# Shaping a nanobody against a PadR-family regulator

The target was a transcription regulator with a PadR N-terminal domain, from Actinomycetes. Its site combined two helical stretches, one bearing F32, R36, W37, W40 and K43 and the other D152, H153, G156 and A157, with loops contributing Q27, K86, P159, V160, E162 and W163.

Target sequence: MADDDTDPQPRLRSTSYAVLGLLSFGQELSGFDMKRWADWSLKFFYWAPSYSQIYGELHRLEELGLVVSRLDDNKNVQRKRGEREKRVYRITAAGERAVSAWTAEAAPEPAVLKHGIMLRAWLGHTAEPAKLREMVLAHRAQSERMRVLAEDHAQGAAPVPEWAYPVAVLNWSAQYYADEVARADTLLAELDRLAAQRKREARRKG

Starting nanobody: DVQLQASGGGSVQAGGSLRLSCVASQNVADFPFLGWYRQVPGSQRERVALIFMLSTYEAGSVEGRFTISRDNAKNSIYLQMNNLKPEDSAVYYCRAESDGSYWGQGTQVTVSS

The predicted pose of the binder on its target:
Amino acid sequence: MADDDTDPQPRLRSTSYAVLGLLSFGQELSGFDMKRWADWSLKFFYWAPSYSQIYGELHRLEELGLVVSRLDDNKNVQRKRGEREKRVYRITAAGERAVSAWTAEAAPEPAVLKHGIMLRAWLGHTAEPAKLREMVLAHRAQSERMRVLAEDHAQGAAPVPEWAYPVAVLNWSAQYYADEVARADTLLAELDRLAAQRKREARRKG
Amino acid sequence: DVQLQASGGGSVQAGGSLRLSCVASQNVADFPFLGWYRQVPGSQRERVALIFMLSTYEAGSVEGRFTISRDNAKNSIYLQMNNLKPEDSAVYYCRAESDGSYWGQGTQVTVSS
């Protein structure tokens, strides 16, 4: 009911704040809307949640009073035959304060690089050189696709005033993926050098 | 695989109206980004109007004259263009974006003085 200073401060994971933050842009959203939203923006730098993860976080946030929900039964909404009512969520004043405090004041946590392609390259002695090359080329291609998509999303959302900060992050993400393409090219050259060395060594033994 | 089919272009006198339609092969509610763009020869394609999530936005050059909308039951988005001017003459393209960018084939709008 009222925000009560005697309540314990909620302790939330970063994924909880990401979901709460999707609702901080001033709209009521269904879980479906939130999935589309997360896939459009968060996946480039943080997280591509499943529906199960989104609804799990929403349930916790609602228990804590940081969001509220209702069935969307607006008589002005025309539905297709067979289309179900959907639950929509809205951030509360307590939720707004929680996301604001976390954004401004949470202790910094450094980014942790978990790079699966580098892990596989690190194990390169266990694989055929051609397969390592294929792996890095596929990564390069995927990074280029992500660069283009992040740029497209930033340009598309540029006129949306509520999205100025997400646009800045999307532009940052586009640069990150451009740099991944460049790093992949450097790694390909090194893998080619190593493959030639292994081929020379194999011939000496034979 | 998303297909978009644009229609509704044509020739009109200045001050007239047209309504563009774009039918998608998938549910338009699945796309967080839907828009109309236009292009004149020799220029970059420019955004005219956008549905982003649940809100609509129109470019300043068409504000008050053009309205974007969608109809989820018909898998369609629309651009209602009123008070058309010669500088609105262009090929108009619809766009949908999610995990990739998908474009309609374009429909020509020609506004005579």
């Amino acid at each position: 009911m009222a925000d009560d200073d005697t309540d314990p401060q909620p302790r939330l994971r970063s994924t909880s704040y990401a979901v709460l933050g999707l609702l901080s842009f001033g709209q009521e959203l269904s879980g479906f809307d939130m999935k589309r939203w997360a896939d459009w923006s968060l996946k480039f730098f943080y997280w591509a949640p499943s529906y199960s993860q989104i609804y799990g976080e929403l349930h916790r946030l609602e228990e804590l009073g940081l969001v509220v929900s209702r069935l969307d039964d607006n008589k002005n909404v025309q539905r297709k035959r067979g289309e179900r009512e959907k639950r929509v969520y809205r951030i509360t004043a307590a939720g707004e304060r929680a996301v604001s405090a976390w954004t401004a004041e949470a202790a910094p946590e450094p980014a942790v690089l978990k790079h699966g392609i580098m892990l596989r390259a690190w194990l390169g002695h266990t694989a055929e050189p051609a397969k390592l090359r294929e792996m890095v080329l596929a990564h390069r291609a995927q990074s280029e696709r992500m660069r283009v998509l992040a740029e497209d999303h930033a340009q598309g959302a540029a006129p949306v005033p509520e999205w100025a900060y997400p646009v800045a992050v999307l532009n940052w993400s586009a640069q990150y993926y451009a740099d991944e393409v460049a790093r992949a090219d450097t790694l390909l050259a090194e893998l080619d050098r190593l493959a030639a060395q292994r081929k020379r060594e194999a011939r000496r033994k034979g | 695989d998303v297909q978009l089919q644009a229609s509704g272009g044509g020739s009109v006198q200045a001050g007239g109206s047209l309504r563009l339609s774009c039918v998608a092969s998938q549910n338009v509610a699945d796309f967080p980004f839907l828009g109309w763009y236009r292009q004149v020869p020799g220029s970059q394609r420019e955004r005219v109007a956008l549905i982003f999530m649940l809100s609509t936005y129109e470019a300043g050059s068409v504000e008050g004259r053009f309205t974007i909308s969608r109809d989820n039951a018909k898998n369609s988005i629309y651009l209602q263009m009123n008070n058309l001017k010669p500088e609105d003459s262009a090929v108009y393209y619809c766009r949908a974006e999610s995990d990739g960018s998908y474009w309609g084939q374009g429909t020509q709008v020609t506004v005579s003085s």

All structures and binding changes here were computational predictions, not experimental observations. Numbering runs sequentially along each chain, without an antibody scheme. Every substitution was in the nanobody, and each mutant was compared with the working design, the best so far.

## 1. D30Y+F52I+S98K+G100I

D30Y+F52I+S98K+G100I was predicted to destabilize the complex. F52, in CDR2, had rested in a hydrophobic patch formed by target W40, A157, V160 and W163. Branched isoleucine may have fitted it poorly, but the mutant could not be placed reliably, leaving its contacts unknown.

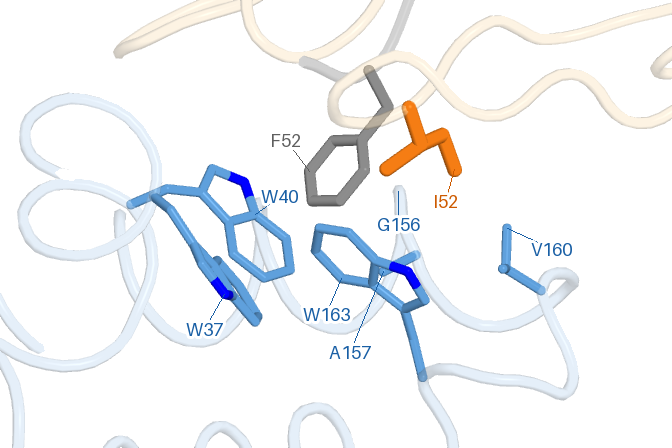
F52I near target W40, A157, V160 and W163, with the old side chain gray, the new one orange and target residues blue. The close-ups each come from a single predicted structure, whose polar contacts are dashed; only those that persist from model to model count as bonds in the text.

## 2. F52P+Y57M+R95E+D99S

Computed binding went down with F52P+Y57M+R95E+D99S, and no dependable binding mode emerged. In CDR3, R95 had formed a salt bridge with target D152, which glutamate would probably repel. Proline could also have distorted CDR2.

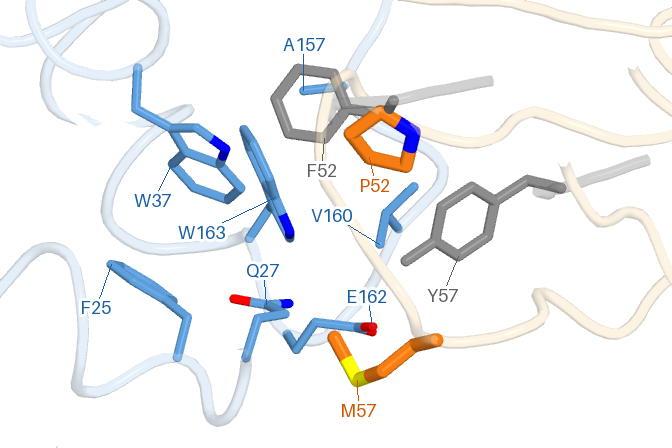
F52P and Y57M near target W37, V160, E162 and W163.

## 3. D30L+L50V+F52Y+Y57R

D30L+L50V+F52Y+Y57R ranked lower. Y57, in CDR2, had lain against target V160 and hydrogen-bonded to E162. Arginine might have complemented that acid, but the mutant's placement was too uncertain to tell.

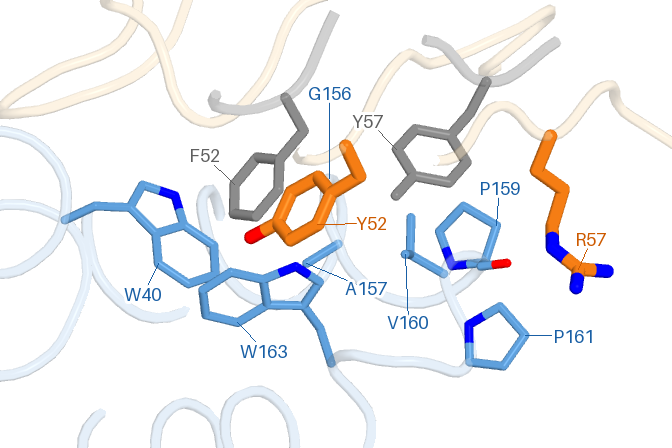
F52Y and Y57R near target W40, P159, V160 and W163.

## 4. L50M+L54Y+Y57D+R95V

L50M+L54Y+Y57D+R95V was expected to reduce affinity and gave no trustworthy complex. Valine could not maintain the salt bridge to target D152, and aspartate would have brought like charge toward target E162. Either may have contributed.

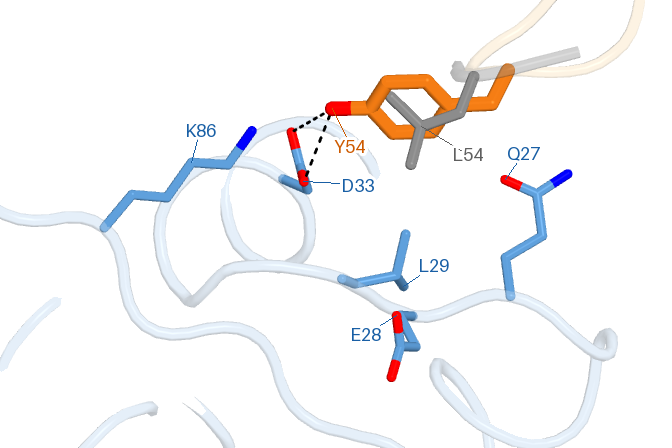
L54Y near target Q27, E28, L29 and D33.

## 5. D30L+F33G+F52L+S98T

The predicted complex was less stable with D30L+F33G+F52L+S98T, and its geometry was unresolved. F33, in CDR1, had covered target G156. A helical glycine leaves room for a ring to lie close, so removing that ring plausibly left a gap.

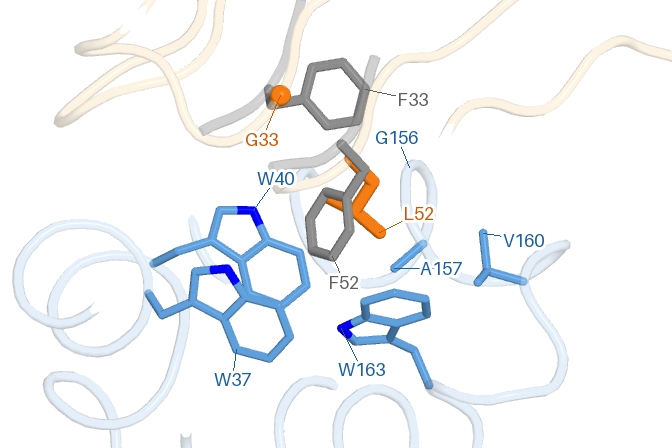
F52L and F33G near target W40, G156, A157 and W163.

## 6. A29L+M53Q+L54E+G100F

A29L+M53Q+L54E+G100F lowered computed binding, without a credible docked structure. M53 had leaned on target W37, while L54 had brushed a region containing target E28 and D33. Polar glutamine and acidic glutamate perhaps suited those surroundings less well.

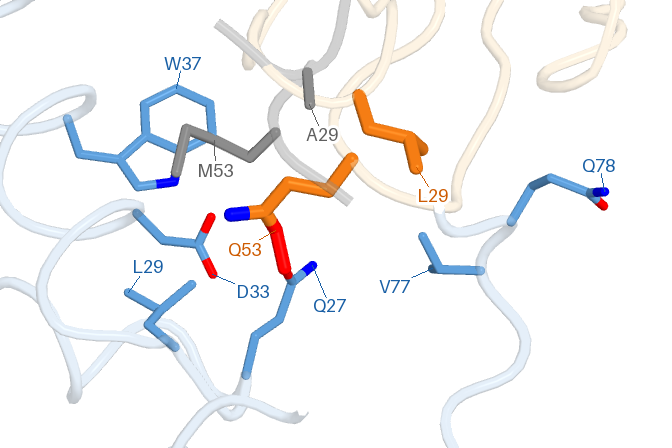
M53Q and A29L near target L29, D33, W37 and Q78.

## 7. S55Q+Y57F+R95G+G100S

S55Q+Y57F+R95G+G100S ranked below the working design. S55 had hydrogen-bonded to target Q27, and the substitutions at 57 and 95 removed the groups that had engaged target E162 and D152. That may have mattered, although the new arrangement was indeterminate.

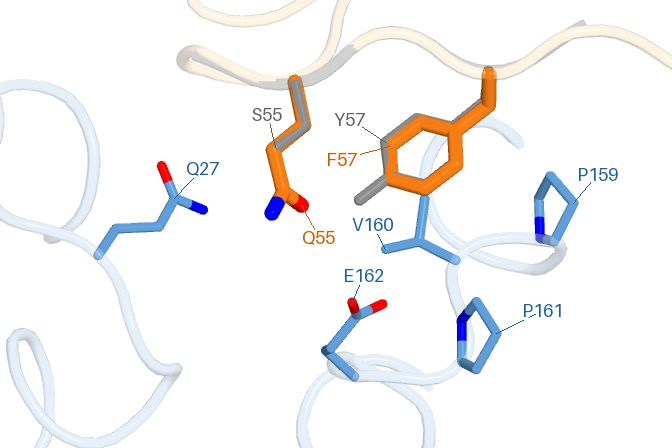
Y57F and S55Q near target Q27, V160 and E162.

## 8. S55F+D99N

S55F+D99N left predicted affinity essentially unchanged and was not retained. F55 exchanged serine's hydrogen bond to target Q27 for packing against Q27, V160 and E162, possibly an even trade. N99, in CDR3, only grazed target K43 and L149.

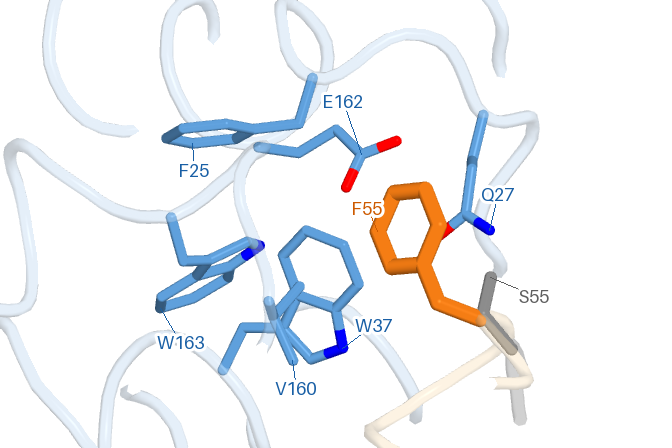
S55F near target Q27, V160, E162 and W163.

## 9. D30W+G100V

Computed binding fell with D30W+G100V. D30, in CDR1, had touched target F32, and G100 had skirted target L149. Both replacements added bulk, but without a reliable structure, crowding remained a guess.

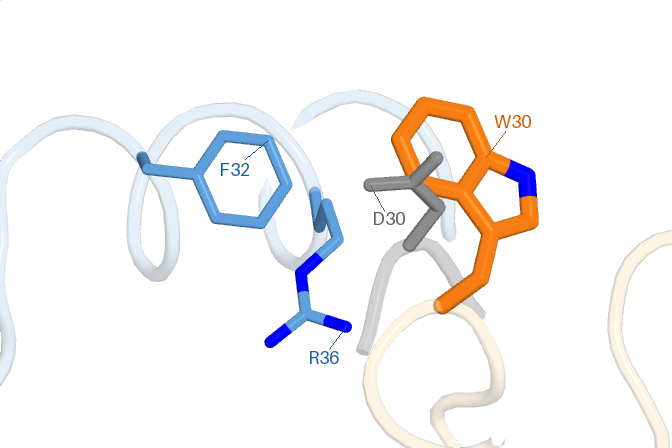
D30W near target F32 and R36.

## 10. L50P+E97R

L50P+E97R was predicted to weaken the complex, and its orientation was uncertain. E97, in CDR3, had hydrogen-bonded to target H153 while sitting near the like-charged D152. Arginine offered charge complementarity, but any benefit could have been masked by proline disrupting the strand at 50.

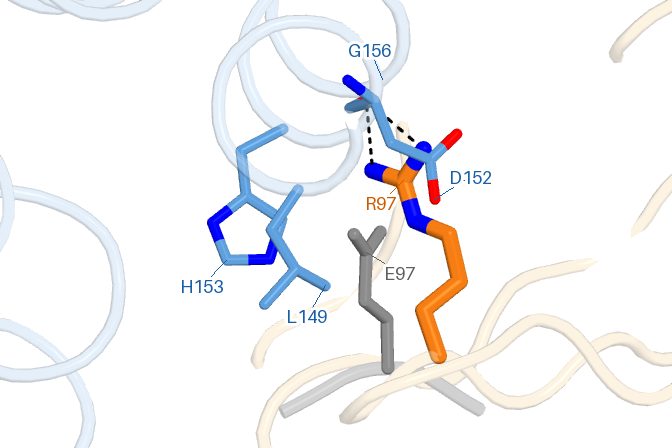
E97R near target L149, D152 and H153.

## 11. Y57I+G100S

Y57I+G100S ranked lower and had no well-defined binding mode. Isoleucine could not reproduce tyrosine's hydrogen bond to target E162, while serine may have restricted the CDR3 backbone. Their effects could not be separated.

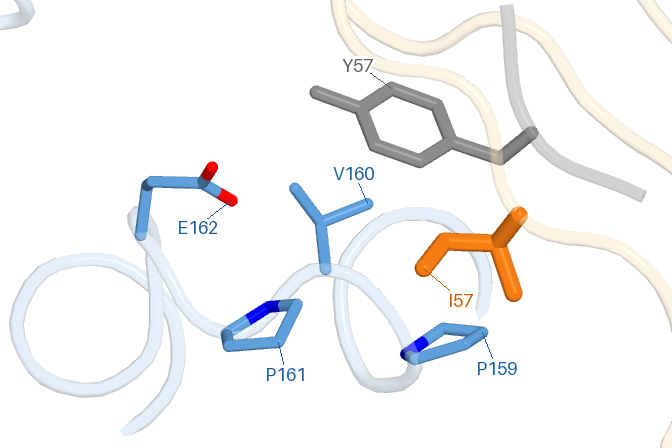
Y57I near target P159, V160 and E162.

## 12. A29E+D30L+F33Y+F52L

A29E+D30L+F33Y+F52L was expected to enhance affinity and became the working design. Where alanine had made no lasting contact, E29 packed against target F32 and formed a salt bridge with K86, despite nearby E83. L30 offered target F32 a nonpolar partner, Y33 kept a ring over target G156, and L52 still met target W40, A157 and W163. Elsewhere, nanobody L50 and L54 settled against target V160 and L29, respectively, and D99 paired with target K43.

Both new leucines had also appeared in mutant 5, so their value apparently depended on the accompanying substitutions.

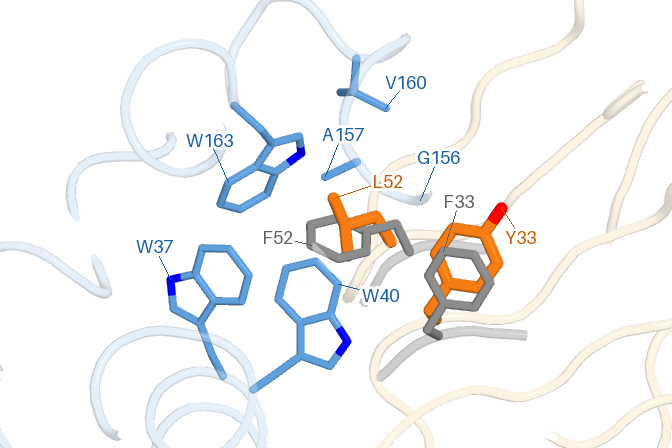
F52L and F33Y near target W40, G156, A157 and W163.

## 13. S55F+D99N

On the new background, S55F+D99N was predicted to stabilize the complex, and both substitutions were carried forward. F55 again gave up the hydrogen bond to target Q27 and packed against Q27, V160 and E162, but now also reached target F25, W37 and W163. N99 replaced the salt bridge to target K43 with a hydrogen bond, and E97 gained hydrogen bonds to target W40 and H153. Fuller burial of F55 among aromatic rings may explain the difference from mutant 8.

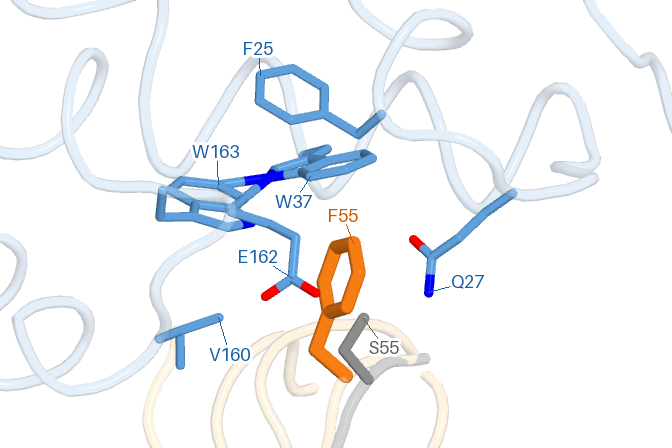
S55F near target F25, Q27, W37, V160 and W163.

## 14. N27S+F31T+L52F+E97D

Computed binding dropped sharply with N27S+F31T+L52F+E97D. The shorter D97 lost glutamate's hydrogen bonds to target W40 and H153, keeping its negative charge in faint contact with D152. S27 and T31 lost light contacts with target K80 and R36, respectively, and nanobody E29 left target F32. F52 touched the same residues as leucine had, so its contacts offered no explanation.

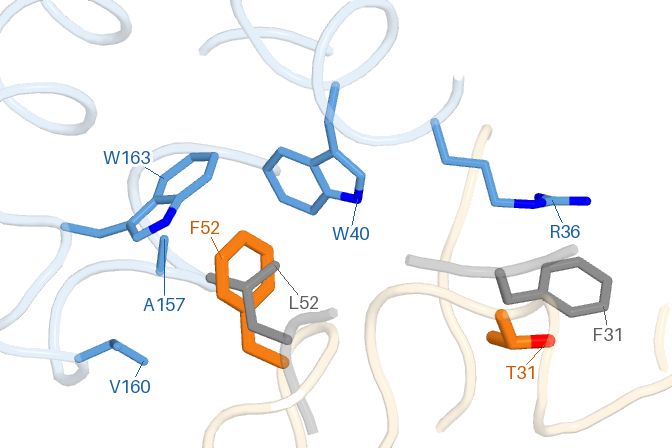
L52F and F31T near target R36, W40, V160 and W163.

## 15. N27Q+E29F+R95H+E97L

N27Q+E29F+R95H+E97L ranked about level and was not adopted. The salt bridges from nanobody 29 and 95 to target K86 and D152 disappeared, although F29 still lay against target F32. L97 packed on target W40 and D152 and hydrogen-bonded to W40 through its backbone. Relief of repulsion near target E83 and D152 may have offset the lost pairs.

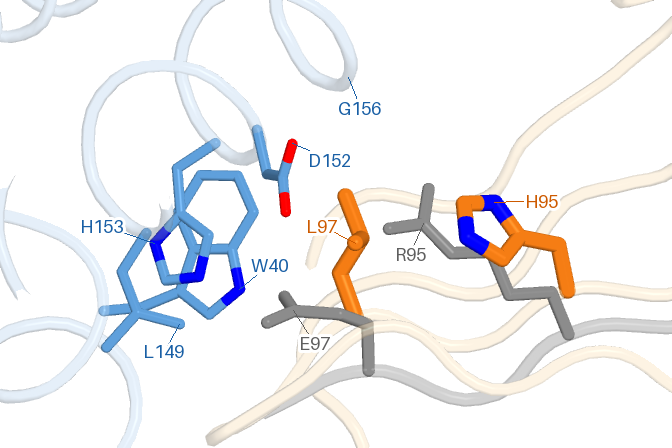
E97L and R95H near target W40, D152 and H153.

## 16. L34V+L54G

L34V+L54G was expected to reduce affinity. L54 had packed against target Q27 and L29, with a backbone hydrogen bond to Q27, whereas glycine scarcely reached that loop. Position 34 made no persistent target contact before or after. Farther away, R95 lost its salt bridge to target D152, and E97 its hydrogen bond to target W40.

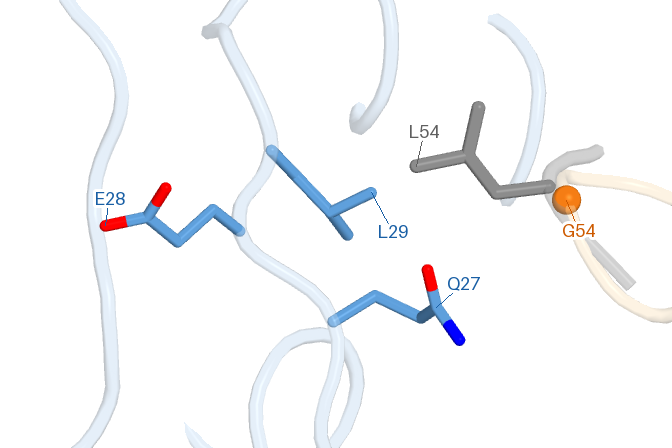
L54G near target Q27, E28 and L29.

## 17. L54G+E97S

Predicted binding held steady with L54G+E97S, and the working design stayed. G54 again gave up the loop contacts, and S97 only brushed target W40, D152 and H153. However, an acid beside target D152 was gone, and nanobody R95 and S101 gained hydrogen bonds to target Q155 and D152, respectively. Either these changes compensated, or L34V had caused much of the decline in mutant 16.

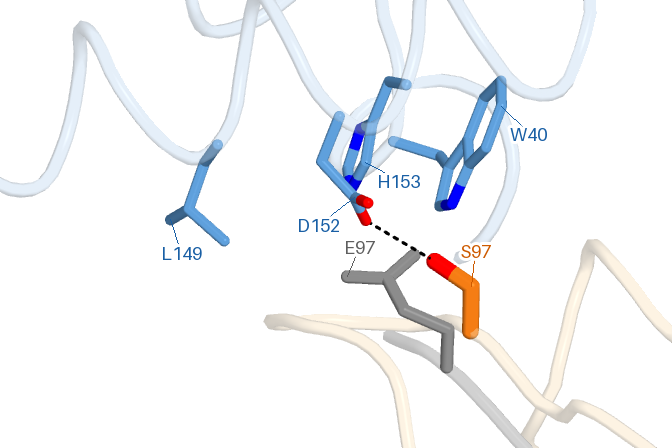
E97S near target W40, D152 and H153.

## 18. L30Q+N99K

L30Q+N99K was predicted to destabilize the complex severely. Q30 largely lost leucine's packing against target F32 and its backbone hydrogen bond to R36. K99 lost the hydrogen bond to target K43, perhaps because the two lysines repelled each other, and E97 no longer bonded to target W40. Either substitution could have dominated.

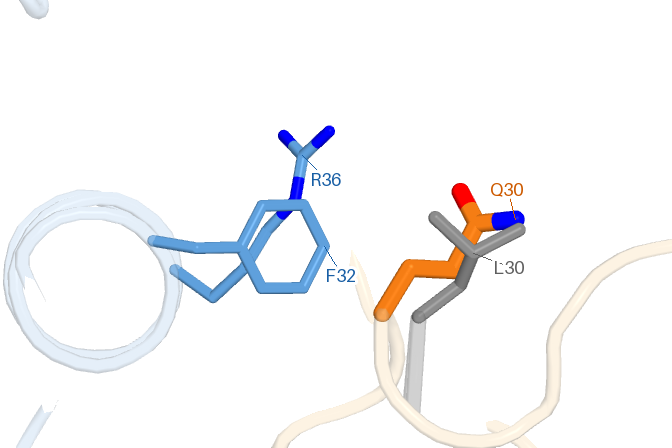
L30Q near target F32 and R36.

## What the predictions favored

The best design was mutant 13, carrying A29E+D30L+F33Y+F52L+S55F+D99N. It ranked far above the starting nanobody, with moderate confidence in its modelled interface.

Final nanobody: DVQLQASGGGSVQAGGSLRLSCVASQNVELFPYLGWYRQVPGSQRERVALILMLFTYEAGSVEGRFTISRDNAKNSIYLQMNNLKPEDSAVYYCRAESNGSYWGQGTQVTVSS

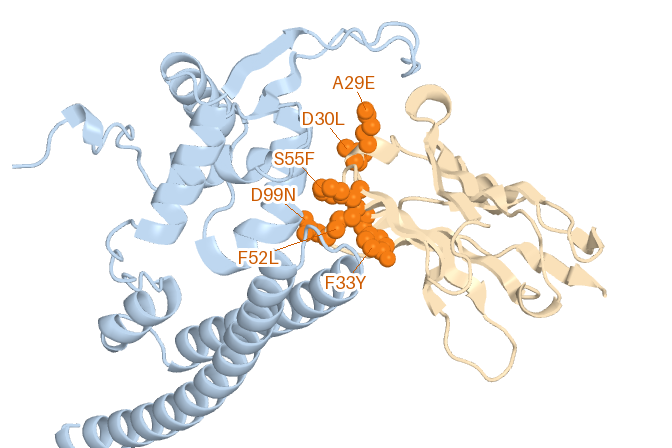
The whole final complex, with the target pale blue, the nanobody pale orange and side chains differing from the start as orange spheres.

No substitution was tested alone, so the predictions supported combinations. They favored a hydrophobic CDR2, with L52 against target W40, A157, V160 and W163, F55 among target F25, W37 and W163, and M53 on target W37. In CDR1, they favored nonpolar L30 against target F32 and an aromatic residue at 33 over target G156.

Around this core, they favored a neutral hydrogen-bonding residue at 99 facing target K43. The salt bridges from E29 and R95 to target K86 and D152 appeared negotiable when E97 was also replaced, and position 97 accepted leucine or serine alongside other changes.

The combinations to avoid, by these predictions, included polar glutamine at 30 with lysine at 99, and the set that shortened E97 to aspartate. Every mutant that replaced Y57, which finally rested on target P159, or G100 also ranked lower, although always with other substitutions and only on the starting background.